Researcher: A tryptophan on a target helix is the residue that catches my eye at this site. The target is a TLDc domain-containing protein from unclassified Rotaria, and the binder is a 63-residue minibinder. These are the sequences we begin from.

Target: MKILSYEFNSNLSLTFLWYITNWLVSNKVFLNEYDPINIYEKISRQEFIKNIYDSDKHGYSIVTLCELTYYIDGPFLIMFYCNDERIFAILLEGKLMDSAKPYGGRSSLCFQLSPQFIILERGPSMLYWNIKNRSDGPLGIRIGHNGIIRVSIDINMEYIYHPEGSSSINRIEIYKFGLYETSISNSTIQRQSLVHKQQHNEYNVFSVDAHKLAESIGIHLFT

Starting binder: MSELFKLLIEEYKEFVKEEYGEDYTDDEVIETLLSLDVNDPDSPTSEEIREFHNWQQRKLAEQ

This is the structural model for those sequences.
């Protein structure tokens, strides 16, 4: 069995990659490509995804993490690998940054992938992320709504606290999704991002019909 | 069809055979996979896809 985790990361399943693909399609990240099967293949070949931070490669450094990730357009997948073999993840549509206010779009997700795939929190404004700006508000990383915190992470990213207790983190990976054909047009990539923000309230992940998917995002309606 | 998506189909067939005793065709698997709605986590398809992930993780741990 060939597993994408073999080429990316040993802990990613074929099914998780399909889940991410459908999340990207529902957020209309790729206006020029909306067939989830084709997107799935391209991600497996690293065409729509880039590892922008890996603590095993860049060093376990919060300063380096911020330098490599802040203010870059999303979407992002943030992975936390724990010593107890738990794996946690965040899917975030927009930029990663310090803020005194919770943020994250309608489709933002926080979940455990291992030992069981469990959705821990989702929806708009689920993410409080403030590592450095003490004058803006309390430091910390917290995920939740209405005063209920489902997940929190210390600012040194050494521990993740979750409904079953705490786990120590031994590796962090951050992936950015998007087109890497920038030699063709940077304005095309920027316009795709603006269109996706306008179309966040439209999604269509239905049966085998790629024509139906194309209709849901409006691209082939003009032919 | 990509080689990776073909592998996903074959893994899903093995999953449903092992867990439910059912023989799915390629088209039945494709329909199920394409019906995933990540914005509806409580749907039967969403739950089955998460269970399929859990099954794959167990298989990887056995290897």
């Amino acid at each position: 069995m060939k597993i994408l985790s073999y080429e990316f990361n040993s802990n990613l399943s074929l099914t998780f990659l399909w889940y991410i693909t459908n999340w990207l399609v529902s957020n209309k990240v790729f206006l020029n490509e909306y067939d989830p099967i084709n997107i799935y293949e391209k991600i497996s070949r690293q065409e729509f995804i880039k590892n922008i931070y890996d603590s095993d490669k860049h060093g376990y450094s919060i300063v380096t993490l911020c330098e490599l990730t802040y203010y870059i357009d999303g979407p992002f997948l943030i992975m936390f690998y724990c010593n107890d073999e738990r794996i946690f993840a965040i899917l975030l549509e927009g930029k990663l940054m310090d803020s005194a206010k919770p943020y994250g779009g309608r489709s933002s997700l926080c979940f455990q992938l291992s030992p069981q795939f469990i959705i821990l929190e989702r929806g708009p404004s689920m993410l409080y992320w403030n590592i450095k700006n003490r004058s803006d508000g309390p430091l910390g990383i917290r995920i939740g709504h209405n005063g209920i915190i489902r997940v929190s992470i210390d600012i040194n990213m050494e521990y993740i606290y979750h409904p079953e207790g705490s786990s120590s983190i031994n590796r962090i990976e951050i992936y950015k999704f998007g087109l890497y054909e920038t030699s063709i047009s940077n304005s095309t990539i920027q316009r795709q991002s603006l269109v996706h923000k306008q179309q966040h309230n439209e999604y269509n992940v239905f049966s085998v019909d790629a024509h139906k998917l194309a209709e849901s995002i409006g691209i082939h309606l003009f032919t | 069809m990509s080689e990776l998506f073909k592998l996903l189909i074959e893994e899903y067939k093995e999953f449903v055979k092992e867990e439910y005793g059912e023989d799915y065709t390629d088209d039945e698997v494709i329909e199920t996979l394409l019906s995933l709605d990540v914005n509806d986590p409580d749907s039967p398809t969403s739950e089955e896809i998460r269970e399929f992930h859990n099954w794959q993780q167990r298989k990887l741990a056995e290897q």

What holds the two together?

Modeller: Trp18 of the target meets a greasy cluster on the binder: Phe5 and Leu8 from helix 1, Leu33 and Leu34 from helix 2. The target's Leu14, Ile37 and Tyr40 extend that surface. Further along, the binder's Val38 lies against Tyr19, Asn22 and Trp23, while helix 3 brings His53 to Ser13, Thr15, Leu113 and Phe117. All of this, binding included, is read from predicted structures; nothing here has been measured.

Researcher: Begin with L8I on helix 1 and I30L on helix 2, made together. How does this mutant bind compared with the parent, the starting design?

Modeller: It is predicted to bind much more weakly, so the parent stays. Leu8 rests on the target's Leu14, Trp18 and Tyr40; Ile8 keeps only Leu14. Leu30 gains no more than a faint touch on Ile37. Isoleucine is as greasy as leucine but branched differently, so shape may matter at position 8, though the pair can't be separated.

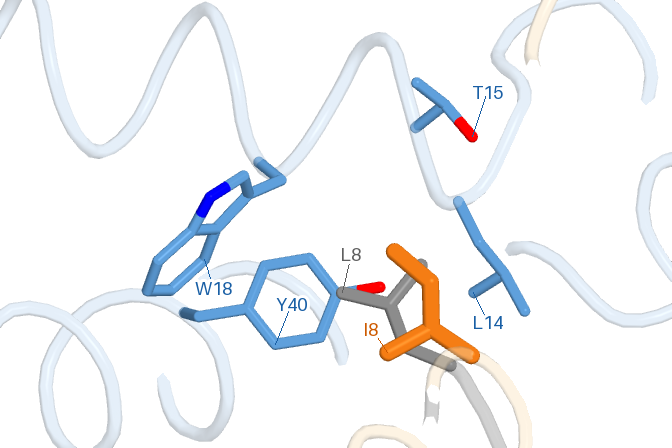
Close-up of L8I, with the old side chain gray, the new one orange and the target's residues, including Trp18 and Tyr40, blue. Only one of the repeated predictions is pictured each time, with dashes for its possible hydrogen bonds; the text counts only contacts that most of the models share.

Researcher: Next, T32A on helix 2 with H53Y on helix 3. In what direction, if any, does binding move?

Modeller: Upward, by a plain margin in the predictions, and this mutant becomes the parent. Residue 32 has no steady target contact before or after. His53 gives up its hydrogen bonds to Ser13 and to the backbone of Leu113, but Tyr53 still lies against Thr15, Leu113 and Phe117 and adds Phe16. Tyrosine's larger, less polar ring probably suits this greasy patch, although T32A may contribute too.

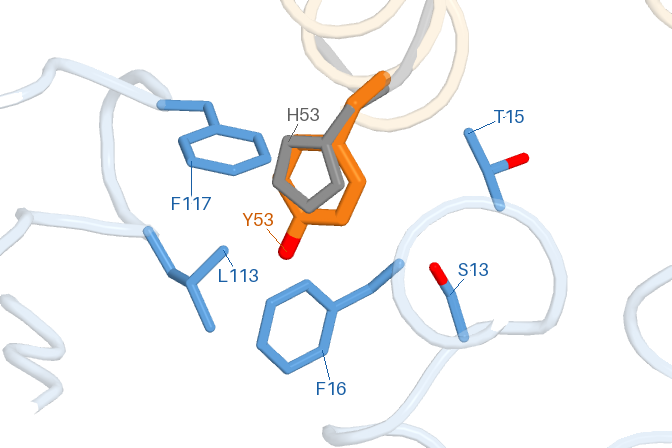
Close-up of H53Y beside the target's Ser13, Thr15, Phe16, Leu113 and Phe117.

Researcher: Now L33Y alone, on helix 2. Does it leave binding intact?

Modeller: No, the predictions have it impairing binding badly, and the parent is kept. Tyr33 still covers Trp18, adds Asn22, Pro36 and Ile37, and hydrogen-bonds to the backbone of Pro36. Yet the binder's own backbone loses its hydrogen bond to Trp18 at this position, and Phe5 and Leu34 both come away from that tryptophan. The bulkier side chain may be crowding its neighbours out.

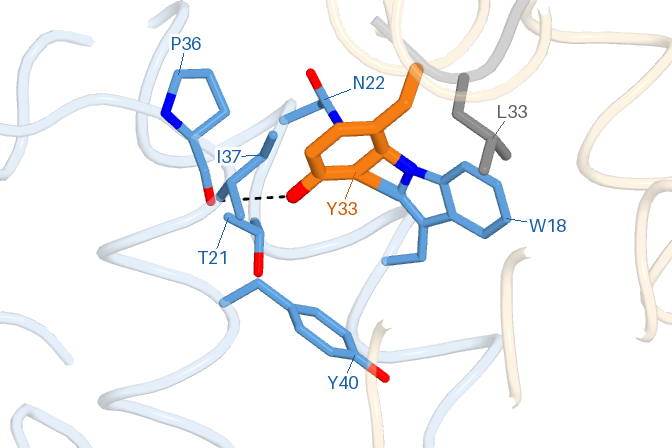
Close-up of L33Y with the target's Trp18, Asn22, Pro36 and Ile37.

Researcher: Consider L34I on helix 2 together with F52Y on helix 3. How does that mutant compare with the parent?

Modeller: It is expected to bind far more weakly, and the parent stands. Leu34 sits against Trp18 and Ile37; Ile34 only grazes Trp18. Tyr52 keeps Phe52's contact with Thr15. The thinner contact at 34 is the likelier culprit, by inference, but F52Y comes with it and can't be cleared.

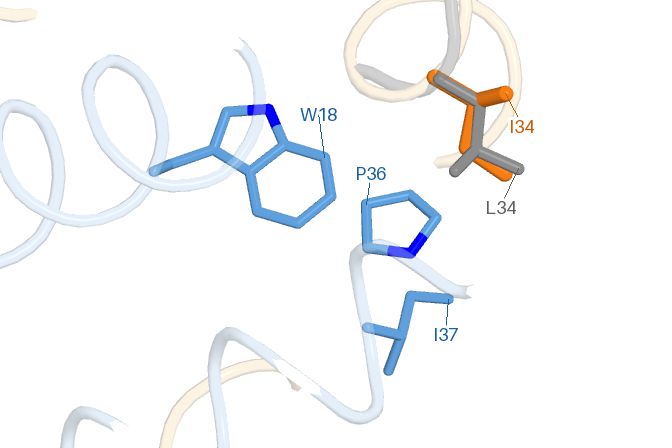
Close-up of L34I with the target's Trp18, Pro36 and Ile37.

Researcher: V38W in the loop after helix 2, plus N54Y on helix 3. Which way does binding go?

Modeller: Downward, and steeply, according to the model; the parent is unchanged. Trp38 keeps Trp23 but swaps Tyr19 and Asn22 for Ser26, Ser107 and Leu109. Tyr54 holds Gln116 and Phe117 and adds contacts. Meanwhile the binder's neighbouring Asn39 loses its hydrogen bonds to Ser26 and Ser107. A side chain as large as tryptophan may be displacing that asparagine, but the two substitutions share the result.

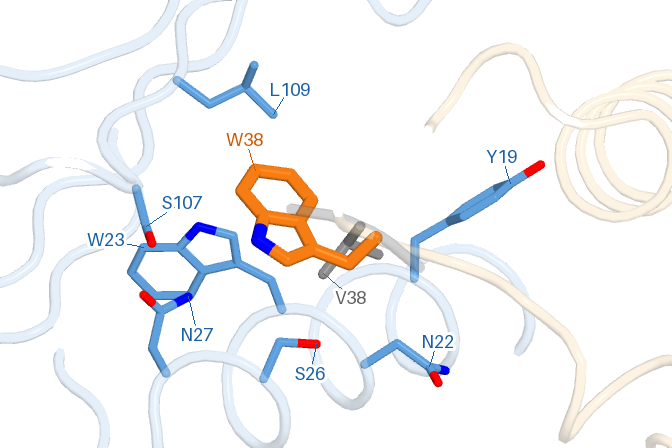
Close-up of V38W near the target's Tyr19, Asn22, Trp23, Ser26, Ser107 and Leu109.

Researcher: L7V alone, on helix 1. Is binding left intact?

Modeller: Yes, it is essentially untouched in the predictions, and with no gain the parent carries on. Leu7 touches the target's Tyr6, whereas Val7 touches Leu14. At the far end of the binder, Leu60 loses Leu4 of the target. One greasy side chain replaces another here, and the slightly smaller one appears to serve as well.

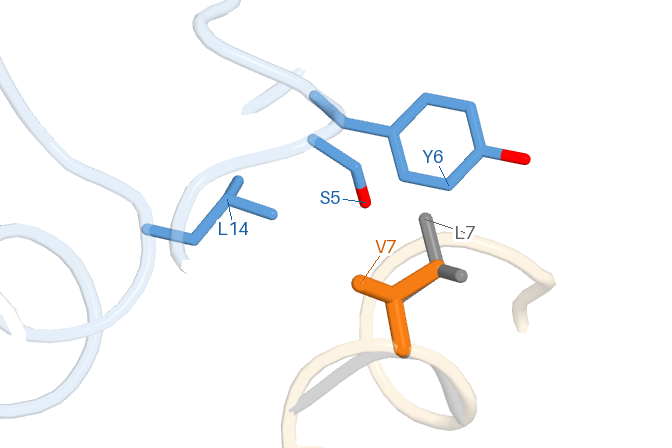
Close-up of L7V, the old binder laid onto the new pose, with the target's Ser5, Tyr6 and Leu14.

Researcher: Back to position 8, this time with L8F alone. How does the mutant bind relative to the parent?

Modeller: More weakly, it is predicted, though the drop is less severe than with L8I and I30L. The parent remains. Phe8 keeps Thr15, Trp18 and Tyr40 but loses Ile3, and Leu7 comes off Tyr6. Phenylalanine is probably too bulky for this spot. With isoleucine also disfavoured, leucine looks like the better fit.

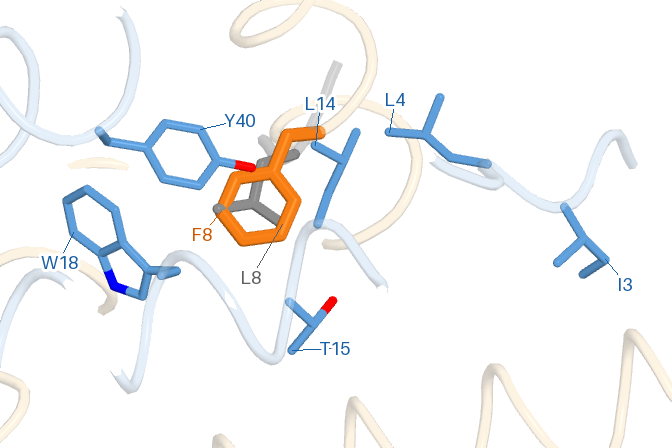
Close-up of L8F among the target's Ile3, Leu14, Thr15, Trp18 and Tyr40.

Researcher: P41M in the loop before helix 3, with Q56R on helix 3. In what direction does this pair move binding?

Modeller: Downward by a wide margin, on the computed models, so the parent holds. Met41 keeps Ile119 and Arg122 and adds Leu109. Gln56 hydrogen-bonds to Thr15 and rests on Met1; Arg56 lies against Ile3 and Leu14 instead and hydrogen-bonds to the backbone of Leu4. Putting a positive charge beside greasy residues may be costly, but the fault can't be assigned to either substitution.

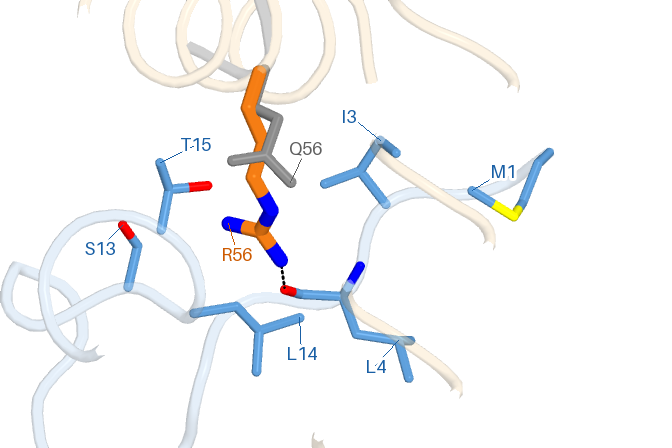
Close-up of Q56R with the target's Met1, Ile3, Leu4, Leu14 and Thr15.

Researcher: L34M on helix 2 and N54F on helix 3. Does binding survive intact?

Modeller: No, it is predicted to be strongly impaired, and the parent is retained. Met34 holds on to Trp18 and Ile37 and adds Pro36, so its own contacts show no obvious harm. Phe54 keeps Gln116 but loses Phe117, including the hydrogen bond to its backbone. Phenylalanine's side chain can't form such a bond, which may explain part of the loss.

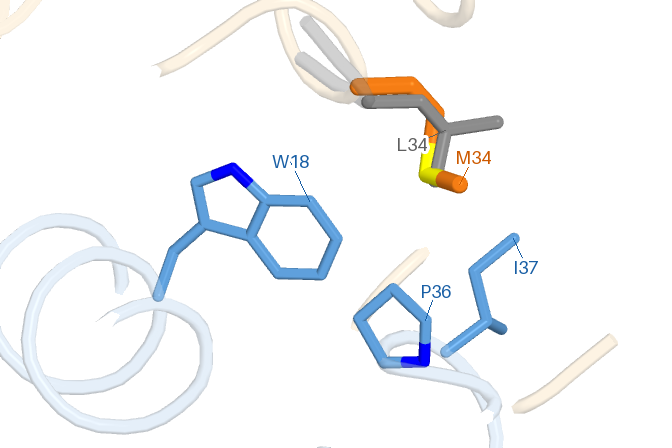
Close-up of L34M with the target's Trp18, Pro36 and Ile37.

Researcher: Position 41 again, with P41Y alone. How does it measure up to the parent?

Modeller: It is modelled as the weaker binder, by a plain rather than a large margin. The parent stays in place. Pro41 touches Ile119 and Arg122; Tyr41 keeps only Arg122. Gln56 also loses Met1. Tyrosine's greater bulk may sit poorly here, though so few changed contacts make that a tentative reading.

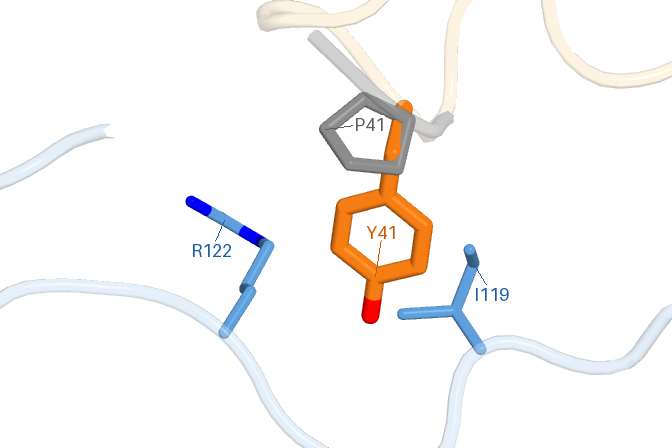
Close-up of P41Y, the old binder laid onto the new pose, with the target's Ile119 and Arg122.

Researcher: S2R near the start of the binder, with R50I on helix 3. Any direction to the change?

Modeller: None; predicted binding stays about where it is, and the parent is not replaced. Ser2 hydrogen-bonds to Glu41, while Arg2 forms a salt bridge with Asp35 and rests on Ile37. Ile50 keeps Phe117 and Ile119 and adds Tyr19. Against that, the binder's Asp42 loses its salt bridge with Arg122. Gains and losses seem to offset each other.

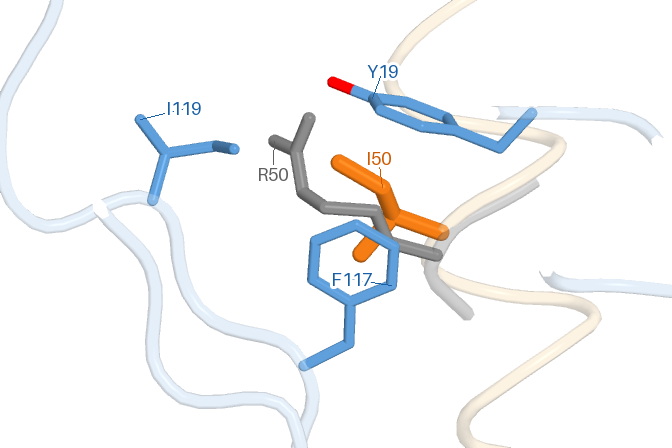
Close-up of R50I with the target's Tyr19, Phe117 and Ile119.

Researcher: L4E alone, at the start of helix 1. Does it leave binding intact?

Modeller: Yes, and it improves it, by a plain margin in the predictions. This mutant becomes the new parent. Leu4 touches Tyr6, Ser44 and Arg45; Glu4 keeps the first two and trades Arg45 for Leu14, while Leu7 also gains Leu14. Ser2 loses its hydrogen bond to Glu41. The contacts don't fully account for the gain, but a polar side chain plausibly suits a partly polar edge.

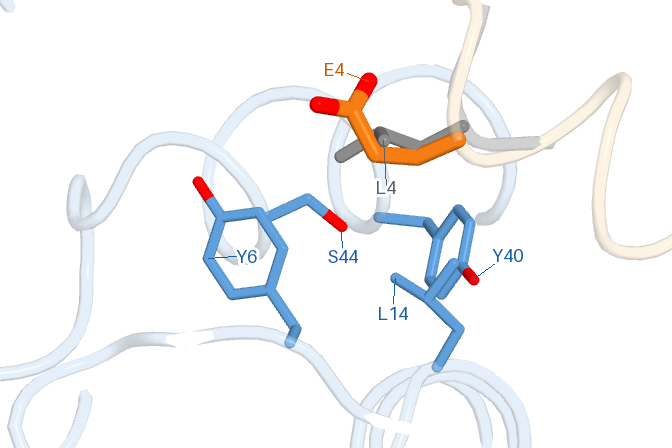
Close-up of L4E, the old binder laid onto the new pose, with the target's Tyr6, Leu14, Tyr40 and Ser44.

Researcher: L34I returns on helix 2, now with R50K on helix 3. How does this mutant compare with the parent?

Modeller: It is predicted to bind far more weakly, and the parent stands. In the parent, Leu34 covers Trp18, Pro36 and Ile37, and Arg50 lies against Phe117 and Ile119. For the mutant, the prediction settles on no trustworthy placement, so there are no new contacts to interpret. Both substitutions are mild on paper, and the cause stays open.

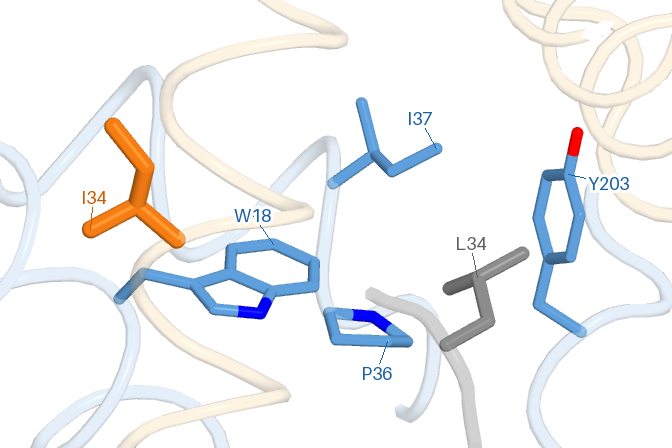
Close-up of L34I, the variant laid onto the earlier design's pose, with the target's Trp18, Pro36 and Ile37.

Researcher: E4D on helix 1 and D37A in the loop after helix 2. Where does binding head?

Modeller: Downward, and a long way, in the predictions; the parent is kept. Glu4 rests on Tyr6, Leu14 and Ser44. Asp4 keeps Leu14 and hydrogen-bonds to Ser44, but loses Tyr6. Residue 37 has no steady contact either way. The whole pose shifts, and Asn39 loses Ser26. Aspartate has the same charge on a shorter side chain, so reach may matter, though D37A isn't excluded.

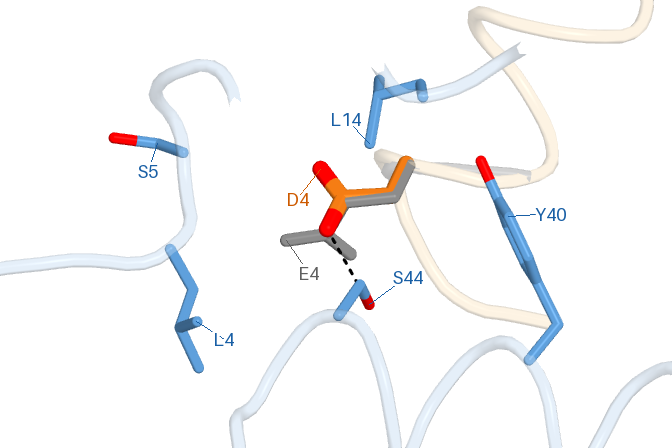
Close-up of E4D, the old binder laid onto the new pose, with the target's Leu14, Tyr40 and Ser44.

Researcher: F52Q on helix 3, with Q63Y at the very end of the chain. Is binding intact?

Modeller: No, the model has it heavily impaired, and the parent remains. Phe52 rests on Thr15, and Gln52 reaches nothing steadily. Residue 63 goes from a marginal touch on Met1 to none. The pose shifts, and around Trp18 the backbone hydrogen bond from Leu33 and the contact from Leu34 both vanish. Swapping a greasy ring for a polar chain is the likelier cause, but not an isolated one.

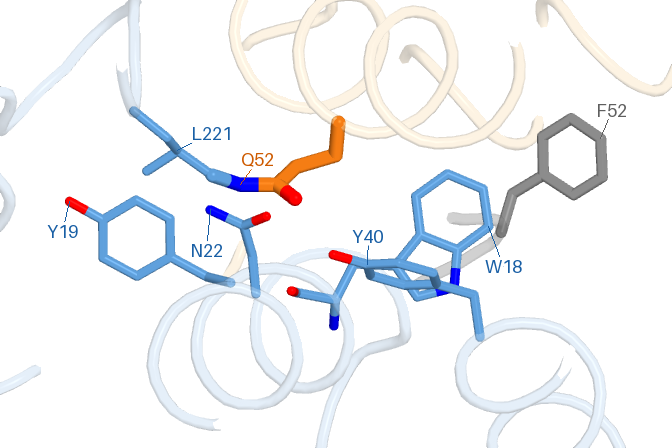
Close-up of F52Q, the old binder laid onto the new pose, with the target's Trp18, Tyr19, Asn22 and Tyr40.

Researcher: N39A alone, in the loop after helix 2. How does it bind relative to the parent?

Modeller: Much more weakly, by prediction, so the parent is again retained. Asn39 hydrogen-bonds to Ser26 and Ser107. Alanine's side chain can't, and the model no longer finds a reliable pose. Because this substitution stands alone, the predicted loss belongs to it.

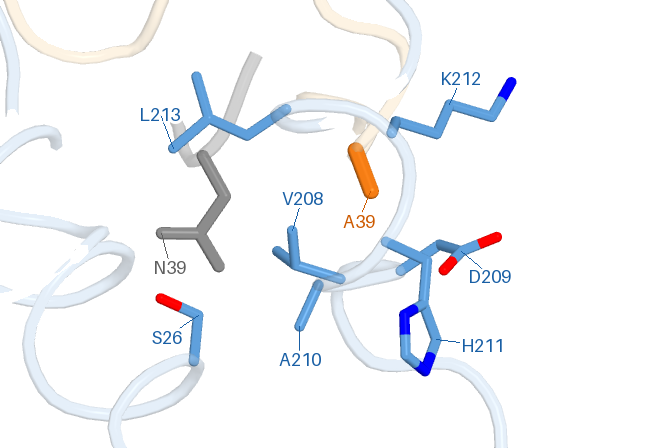
Close-up of N39A, the variant laid onto the earlier design's pose, with the target's Ser26 and nearby residues from Val208 to Leu213.

Researcher: Which design comes out on top overall?

Modeller: The mutant that added L4E, which also carries T32A and H53Y. It is predicted to bind better than the starting design, with a confident interface.

Final binder: MSEEFKLLIEEYKEFVKEEYGEDYTDDEVIEALLSLDVNDPDSPTSEEIREFYNWQQRKLAEQ

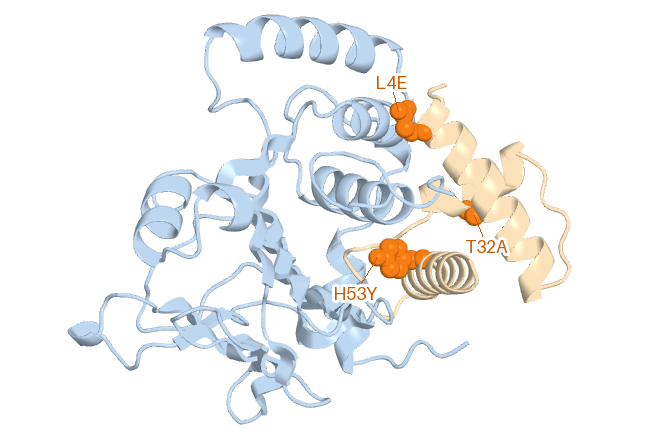
The whole final complex, target pale blue and binder pale orange, with the side chains that differ from the start as orange spheres.

Researcher: So what does this target want from a binder?

Modeller: The predictions favor a snug, greasy cover over Trp18. Leucine is best supported at positions 8 and 33, where lone substitutions to phenylalanine and tyrosine respectively are disfavoured. Leucine at 34 is favoured more cautiously, since isoleucine and methionine there are only seen alongside other changes. Phe5 also lies on Trp18 but is never varied, and position 7 accepts valine.

At the edge near Tyr6 and Ser44, glutamate at 4 is favoured over leucine; shortening it to aspartate is doubtful. In the loop, keep Asn39 for its hydrogen bonds to Ser26 and Ser107. Pro41 is preferred to tyrosine, and Val38 is a safer choice than tryptophan, though that comparison is confounded.

On helix 3, an aromatic at 53 suits Phe16, Leu113 and Phe117, with tyrosine in the better-predicted design. Phe52 and Asn54 are worth keeping, with the caveat that their replacements always come in pairs. Position 50 seems to tolerate isoleucine, at least alongside S2R. Above all, avoid extra bulk around Trp18 and the loss of Asn39: more contacts at one residue don't make up for neighbours that let go.